Side-chain edits to an antibody Fv directed at a bacterial HMA domain

An arginine projecting from a helix is the most distinctive residue of this site on the target, a bacterial HMA domain-containing protein. In the starting antibody Fv, loops from both the heavy (VH) and light (VL) variable domains close around it. All structures here are computed, and every binding outcome is inferred from them rather than measured.

Target sequence: MLKSVTLEVIGNQSIACQGCEQRIERMLKALPGVERARAKASNQRIDILYDASKQDLSAMAEHLGAAGYQTKVM

Starting Fv: VH: EVQLVQSGGGLVKPGGSLRLSCAASGITLSGYFLSWVRQAPGKGLEWVSVIEPSDYAIYADSVKGRFTISRDNSKNTLYLQMNSLRAEDTAVYYCARLQYLPGSNAVFLYWGQGTLVTVSS VL: DIQMTQSPSSLSASVGDRVTITCRASQSNGGPLNWYQQKPGKAPKLLIYATSSLLSGVPSRFSGSGSETEFTLTISSLHPDDFATYYCQQSDYDLRFTFGQGTKVEIK

Here is the predicted structure of the unmutated complex.
Amino acid sequence: MLKSVTLEVIGNQSIACQGCEQRIERMLKALPGVERARAKASNQRIDILYDASKQDLSAMAEHLGAAGYQTKVM
Amino acid sequence: EVQLVQSGGGLVKPGGSLRLSCAASGITLSGYFLSWVRQAPGKGLEWVSVIEPSDYAIYADSVKGRFTISRDNSKNTLYLQMNSLRAEDTAVYYCARLQYLPGSNAVFLYWGQGTLVTVSS
Amino acid sequence: DIQMTQSPSSLSASVGDRVTITCRASQSNGGPLNWYQQKPGKAPKLLIYATSSLLSGVPSRFSGSGSETEFTLTISSLHPDDFATYYCQQSDYDLRFTFGQGTKVEIK
């Protein structure tokens, strides 16, 4: 079942540039079950479309945290 | 116990090739940024390459086109393929797993023991 | 790329002395600065991250400060265990990393 979620980047490290957006998108798209990912520096949001049978929100947030991005669900 | 155990160094003639390995135990390499850093004898630390969790790779200009960083997540192992070696590539090579700590960009937190590569005719 | 100029390149000091090491960055937008200690024959180890945050287990005699392009590592009272080479390190958001040239601290 495909689900969508929007995360807001919070904390000290922000999405600073287009290269940072692309790196976040590459990282998330490499995870099992992630269909689409879009990161935008302009609003500090990450939009994710994922298969909930293969991936869950806490795992995706943990991977973002390992890359220095603290997030909250909007 | 966290360990990054390195292998694959040695003596090689200019123009030759070597493949360095860095096998992890006690920590996972999958999903992390991994890096190689080298240190010429008596000299300082020099960053060589980093690989993203997506396998996207970035190289220092001095090695670009000659070195290839890669990983095998099923073996929990990081590699550095070094081709067209030169005398100035002589160094101790360290692998590292990078970590993001609060308020910082990536830091070199976990290091291997180092592997000596000597390029000499 | 950001270039890191570290000074001094070496120093000799006595146990109990206050030691200060300076690191200068070529640009002010390189982000937080980290400090590493390396003993002969060993891999480096992280001491300070985010300019001034001590890694857990690092003695409180170590401190870091600075902003923009100028950063310092201070050892308030030198111990025999502090005989080592110290490196500053910075990275930008595109993951290109730069180390300073190192400062060798010798205990005399």
């Amino acid at each position: 079942m495909l689900k969508s979620v929007t995360l807001e980047v919070i904390g000290n490290q922000s999405i600073a540039c287009q290269g940072c957006e692309q790196r976040i998108e590459r990282m998330l798209k490499a995870l099992p079950g992630v269909e689409r990912a879009r990161a935008k520096a302009s609003n500090q949001r990450i939009d994710i479309l994922y298969d909930a049978s293969k991936q869950d929100l806490s795992a995706m947030a943990e991977h973002l945290g390992a890359a220095g991005y603290q997030t909250k669900v909007m | 116990e966290v360990q990054l155990v390195q292998s694959g160094g040695g003596l090689v003639k200019p123009g030759g090739s070597l493949r360095l390995s860095c096998a992890a135990s006690g920590i996972t390499l999958s999903g992390y940024f991994l890096s190689w850093v080298r240190q010429a004898p008596g000299k300082g630390l020099e960053w060589v390459s980093v690989i993203e969790p997506s396998d996207y790779a970035i190289y220092a200009d001095s090695v670009k086109g000659r070195f290839t960083i890669s990983r095998d997540n099923s073996k929990n192992t990081l590699y550095l393929q070094m081709n067209s070696l030169r005398a100035e590539d002589t160094a101790v090579y360290y692998c590292a797993r990078l970590q993001y700590l609060p308020g910082s960009n990536a830091v070199f937190l976990y290091w291997g023991q180092g592997t000596l590569v000597t390029v000499s005719s | 790329d950001i270039q890191m100029t570290q000074s001094p390149s070496s120093l000799s000091a006595s146990v109990g002395d206050r030691v200060t090491i300076t690191c200068r960055a070529s640009q002010s937008n390189g982000g937080p600065l980290n400090w590493y200690q390396q003993k002969p024959g060993k891999a480096p180890k992280l001491l300070i991250y985010a300019t001034s945050s001590l890694l857990s287990g690092v003695p409180s005699r170590f401190s870091g400060s600075g902003s923009e392009t100028e950063f310092t590592l201070t050892i308030s009272s030198l111990h025999p265990d502090d005989f080592a080479t110290y490196y500053c390190q910075q990275s930008d958001y595109d993951l290109r990393f730069t180390f300073g040239q190192g400062t060798k601290v010798e205990i005399k």

Numbering is sequential along each chain and follows no antibody scheme. Binder residues carry the prefix VH or VL, and unprefixed residues belong to the target. At the start, the central arginine, Arg23, lies against VH Phe33, VH Glu52 and VL Leu95 and hydrogen bonds to the backbone of VL Tyr93. Each variant is made from and compared with the current lead, initially the starting Fv.

The predicted effect of VH Tyr100Phe on binding is a reduction. The CDR-H3 tyrosine rests on Gln13, Ala67 and Gly68, and without its hydroxyl the Fv has no reliable placement on the target. No specific hydrogen bond accounts for the loss. The starting Fv remains the current lead.

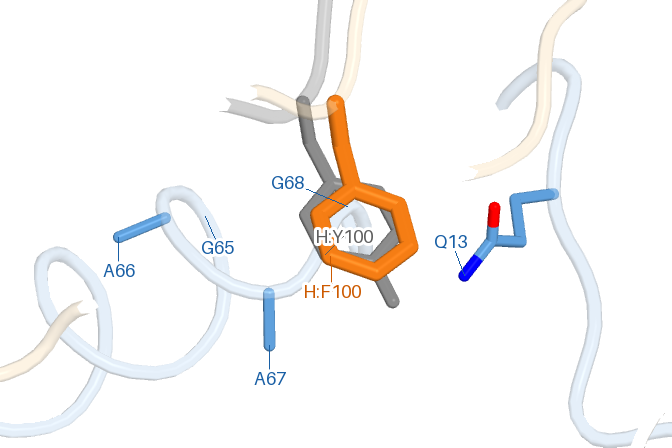
VH Tyr100Phe near Gln13, Ala67 and Gly68, with the old side chain in gray, the new one in orange and target residues in blue. In every panel, a dashed line is a polar contact in that particular model; the discussion ignores those that don't recur across predictions.

Carrying VH Gly31Arg, the Fv is predicted to be a stronger binder than the current lead. The CDR-H1 glycine makes no persistent contact, whereas arginine reaches His63 on a target helix. Its long side chain plausibly extends the contact surface. The edit is kept.

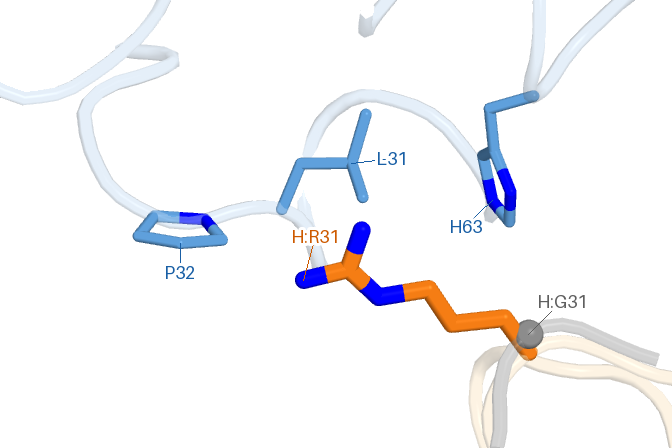
VH Gly31Arg with target Leu31, Pro32 and His63.

VH Tyr56Phe leaves the Fv about equally potent in modelled binding. Either ring at this CDR-H2 position lies against Arg26, suggesting that the hydroxyl adds little. The current lead keeps its tyrosine.

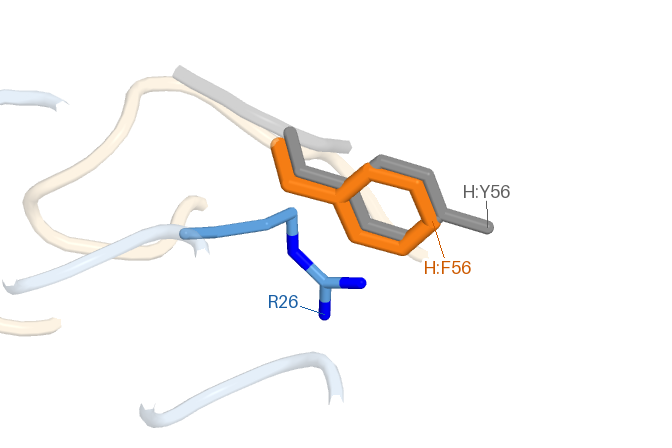
VH Tyr56Phe beside target Arg26.

For predicted binding, VH Tyr100Phe is largely inconsequential now that VH Arg31 is present. Phenylalanine holds Ala67 and Gly68 but loses Gln13, and a salt bridge that VH Glu52 makes with Arg23 in the current lead disappears. The contacts do not explain why these losses cost so little. The edit is not adopted.

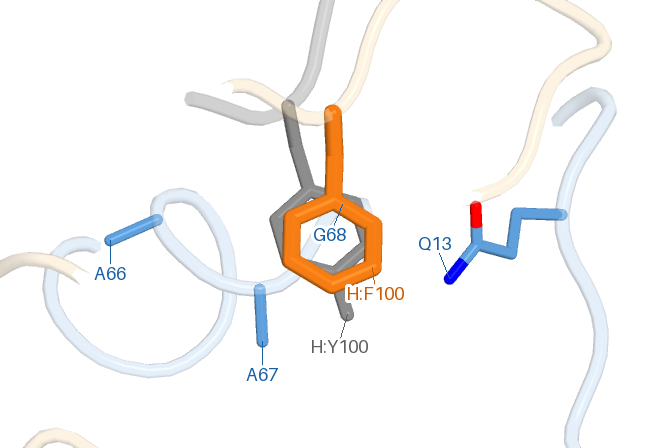
VH Tyr100Phe with target Gln13, Ala66, Ala67 and Gly68.

VH Tyr56Trp is expected to weaken binding greatly. Tryptophan still meets Arg26, so no lost partner explains the drop. Since phenylalanine is tolerated, the position may accommodate a single ring more readily than the bulkier indole. Tyrosine stays.

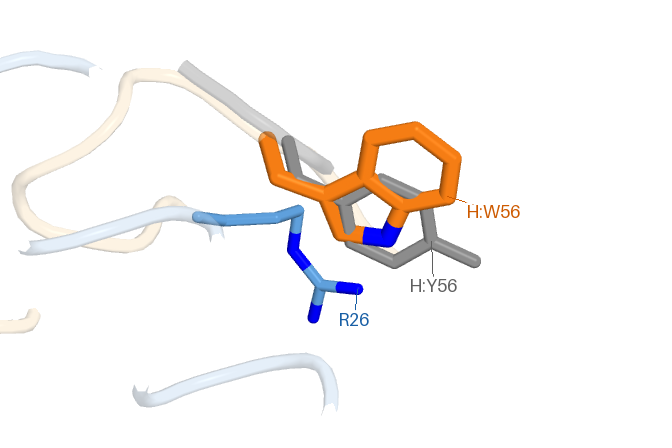
VH Tyr56Trp beside target Arg26.

The computed effect of VH Asn105Leu together with VL Asp94Glu is an improvement in binding. In CDR-H3, asparagine only grazes Gln13, while leucine settles against it. In CDR-L3, glutamate keeps the aspartate's marginal contact with Gly19 and Arg23 and also brushes Cys17. Closer packing by leucine is a plausible cause, but neither edit is tested alone. Both enter the current lead.

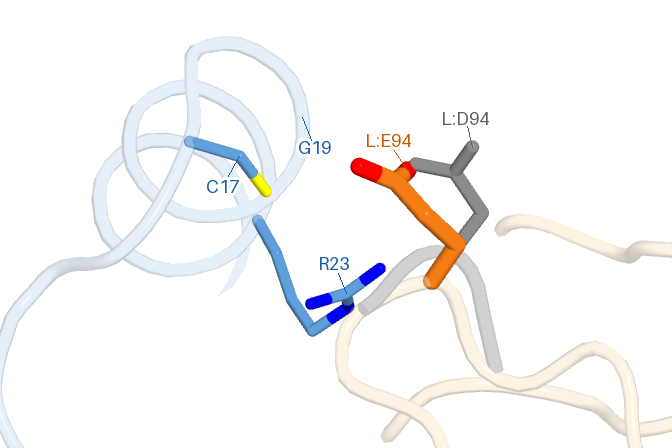
VL Asp94Glu with target Cys17, Gly19 and Arg23.

Carrying VH Glu52Asp, the Fv is predicted to be a far weaker binder. The CDR-H2 glutamate forms salt bridges with both Arg23 and Arg26, which lie about a helical turn apart, and the variant has no well-defined binding mode. Aspartate keeps the charge but is one methylene shorter, so reach probably matters. Glutamate is retained.

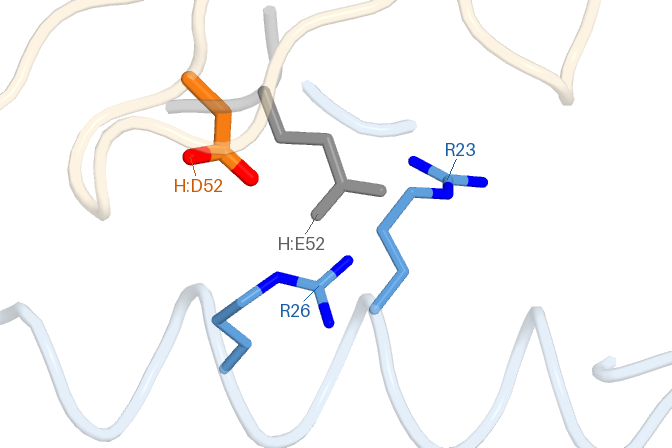
VH Glu52Asp with target Arg23 and Arg26.

VH Ser54Trp with VL Leu95Val renders the Fv much less potent in modelled binding. In the current lead, the CDR-H2 serine adjoins Arg26 and the CDR-L3 leucine adjoins Arg23, but the variant cannot be placed with confidence. Tryptophan may crowd the helix, valine may fall short of its arginine, or both. Neither edit is kept.

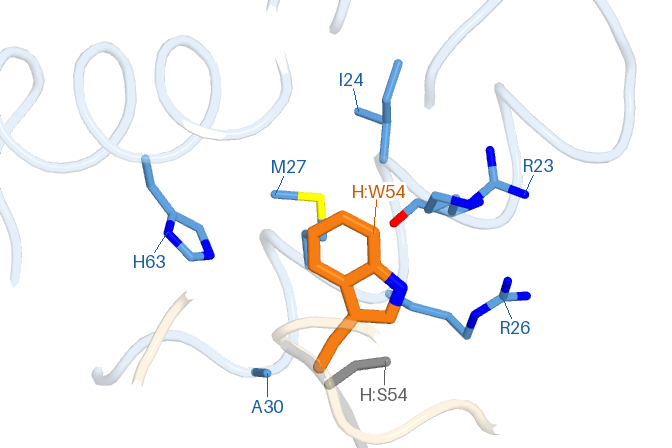
VH Ser54Trp, superimposed on the earlier design's pose, near target Arg23, Arg26, Met27 and Ala30.

For predicted binding, VH Val107Leu is very harmful. This CDR-H3 valine has no stable contact with the target, yet enlarging it leaves the arrangement of the complex uncertain. The cause may be indirect, perhaps a change in how the loop is supported. Valine stays.

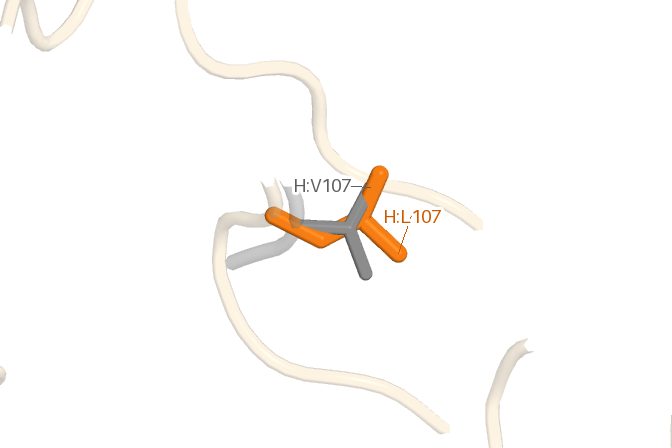
VH Val107Leu, superimposed on the earlier design's pose, with no target residue near enough to draw.

VH Tyr32Arg combined with VH Glu52Asp is expected to weaken binding sharply. The CDR-H1 tyrosine has no regular target partner, the glutamate pairs with Arg23 and Arg26, and the variant finds no dependable placement. The aspartate is damaging alone and could explain the result, leaving the effect of the new arginine unknown. Both edits are dropped.

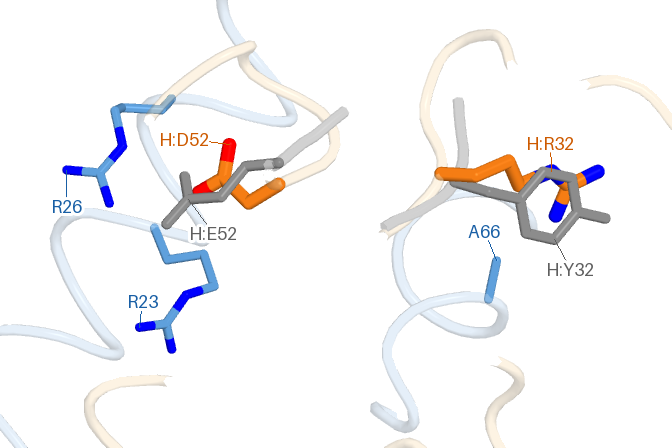
VH Tyr32Arg and VH Glu52Asp, superimposed on the earlier design's pose, with target Arg23, Arg26 and Ala66.

The predicted effect of VH Tyr100Phe paired with VL Ser91Gly is an improvement in binding. Here phenylalanine preserves the tyrosine's contacts with Gln13, Ala67 and Gly68, while VL position 91, in CDR-L3, has no lasting target contact before or after. The contacts therefore do not explain the gain. Glycine might let the neighbouring loops adjust, but it is not tested alone, and the lead has changed since phenylalanine was last tried. The pair is carried forward.

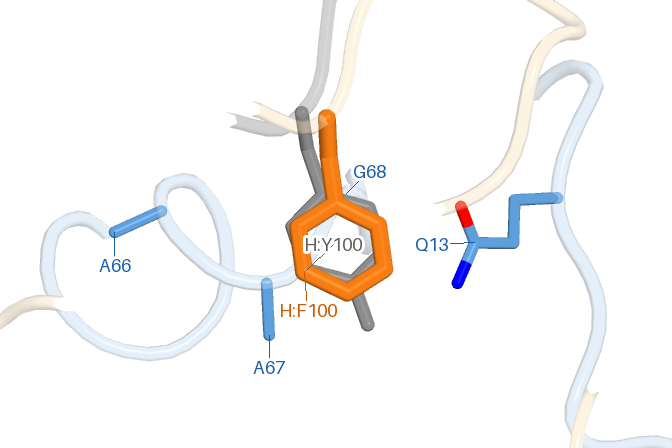
VH Tyr100Phe alongside target Gln13, Ala66, Ala67 and Gly68.

Carrying VL Leu95Ile, the Fv is predicted to bind far more weakly. Isoleucine still touches Arg23, but that arginine loses its salt bridge to VH Glu52. Branching nearer the backbone, shared with the valine tried earlier, may displace the arginine. The same bridge is lost harmlessly in an earlier variant, however, so it is unlikely to be the whole explanation. Leucine is retained.

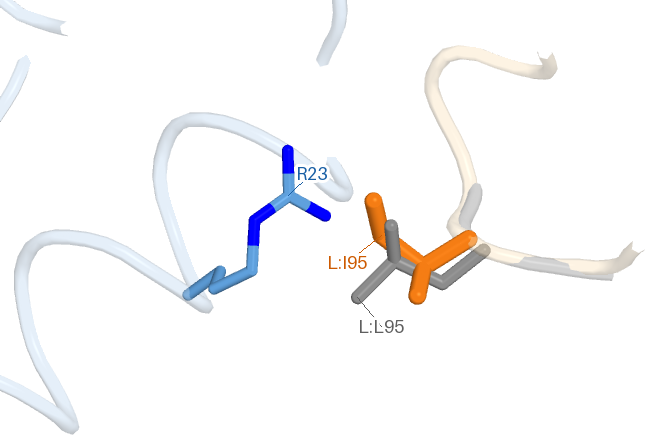
VL Leu95Ile beside target Arg23.

VH Glu52Tyr makes the Fv far less potent in computed binding. A bulky neutral ring cannot replace the salt bridges to Arg23 and Arg26, which probably explains why no convincing complex emerges. The current lead is unchanged.

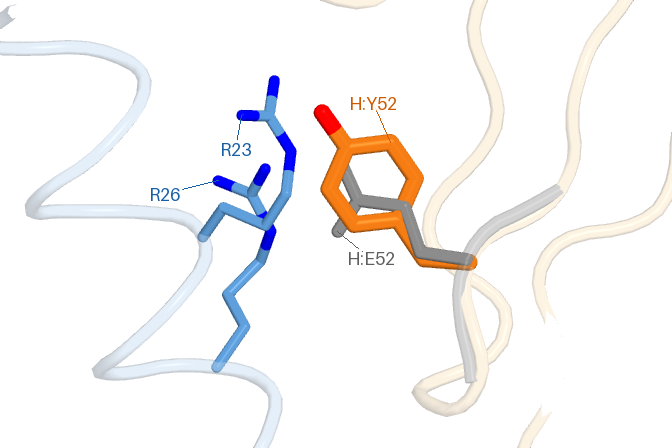
VH Glu52Tyr, superimposed on the earlier design's pose, with target Arg23 and Arg26.

For modelled binding, VH Phe33Thr with VH Ser54Trp is strongly detrimental. The CDR-H1 phenylalanine spans Arg23, Met27 and Ala67, and the serine sits against Arg26, whereas the variant's position on the target is unresolved. Removing one ring may leave a gap and adding another may cause crowding, but these effects cannot be separated. Neither edit is adopted.

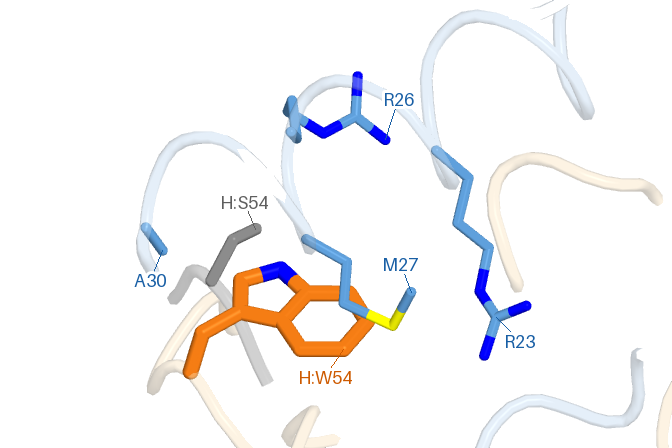
VH Ser54Trp with target Arg23, Arg26, Met27 and Ala30.

VH Phe33Ile is expected to weaken binding severely. The ring's contacts with Arg23, Met27 and Ala67 give way to an ill-defined complex. Isoleucine is also hydrophobic, which suggests that this patch needs the breadth or flat face of an aromatic side chain. Phenylalanine stays.

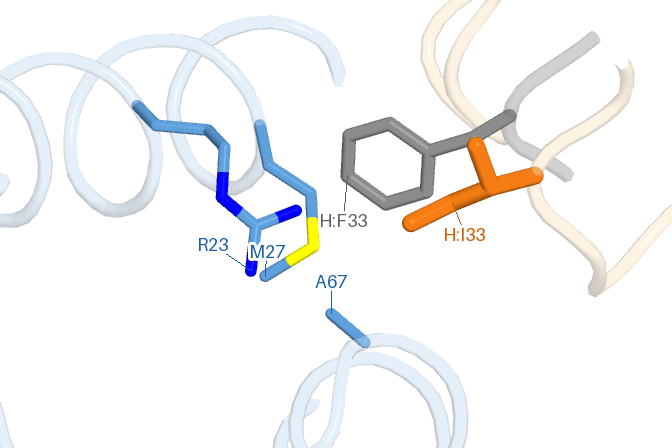
VH Phe33Ile with target Arg23, Met27 and Ala67.

The computed effect of VH Tyr32Thr on binding is an improvement. Neither side chain engages the target consistently, but VH Arg31 now also reaches target Leu31, and VH Pro53 gains contact with His63. A smaller residue in CDR-H1 may let nearby side chains settle closer to the target. The edit is kept.

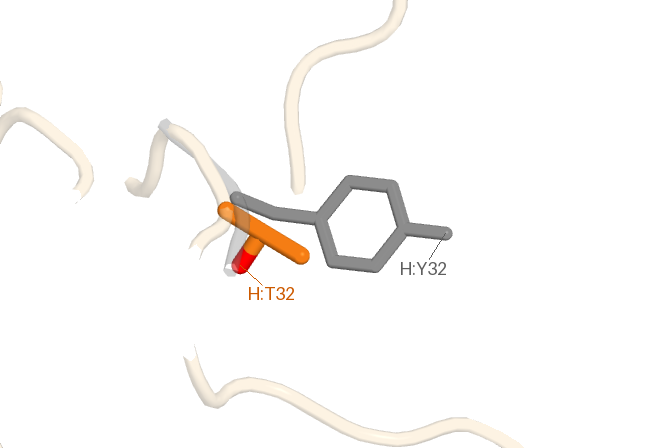
VH Tyr32Thr, with no target residue near enough to draw.

This last variant is the best design overall and is predicted to bind far better than the starting Fv. It carries Gly31Arg, Tyr32Thr, Tyr100Phe and Asn105Leu in VH, and Ser91Gly and Asp94Glu in VL.

Final Fv: VH: EVQLVQSGGGLVKPGGSLRLSCAASGITLSRTFLSWVRQAPGKGLEWVSVIEPSDYAIYADSVKGRFTISRDNSKNTLYLQMNSLRAEDTAVYYCARLQFLPGSLAVFLYWGQGTLVTVSS VL: DIQMTQSPSSLSASVGDRVTITCRASQSNGGPLNWYQQKPGKAPKLLIYATSSLLSGVPSRFSGSGSETEFTLTISSLHPDDFATYYCQQGDYELRFTFGQGTKVEIK

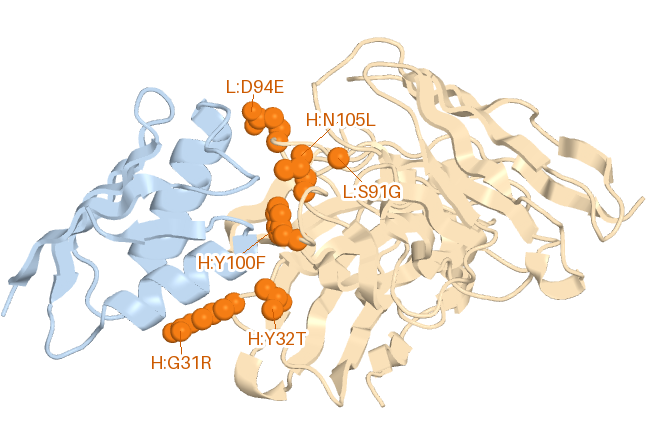
The whole final complex, with the target in pale blue, the binder in pale orange and side chains that differ from the start as orange spheres.

The predictions favor a binder organized around Arg23 and Arg26. Glutamate at VH 52 supplies the charge and reach to bridge both, phenylalanine at VH 33 covers Arg23 and the adjacent nonpolar patch, and leucine at VL 95 flanks Arg23. Tyrosine or phenylalanine at VH 56 serves against Arg26. VH Pro53 and VL Tyr93 also line the interface, although no substitutes are tested. At the rim, predicted gains come from a long arginine at VH 31 and a compact threonine at VH 32. VH Leu105 with VL Glu94, and VH Phe100 with VL Gly91, are supported only as pairs.

The predictions disfavor aspartate or tyrosine at VH 52, loss of the ring at VH 33, beta-branching at VL 95, tryptophan at VH 56 and leucine at VH 107. Tryptophan at VH 54 is also suspect, though it appears only alongside other edits. Around the two arginines, even a chemically conservative replacement can carry a large predicted cost.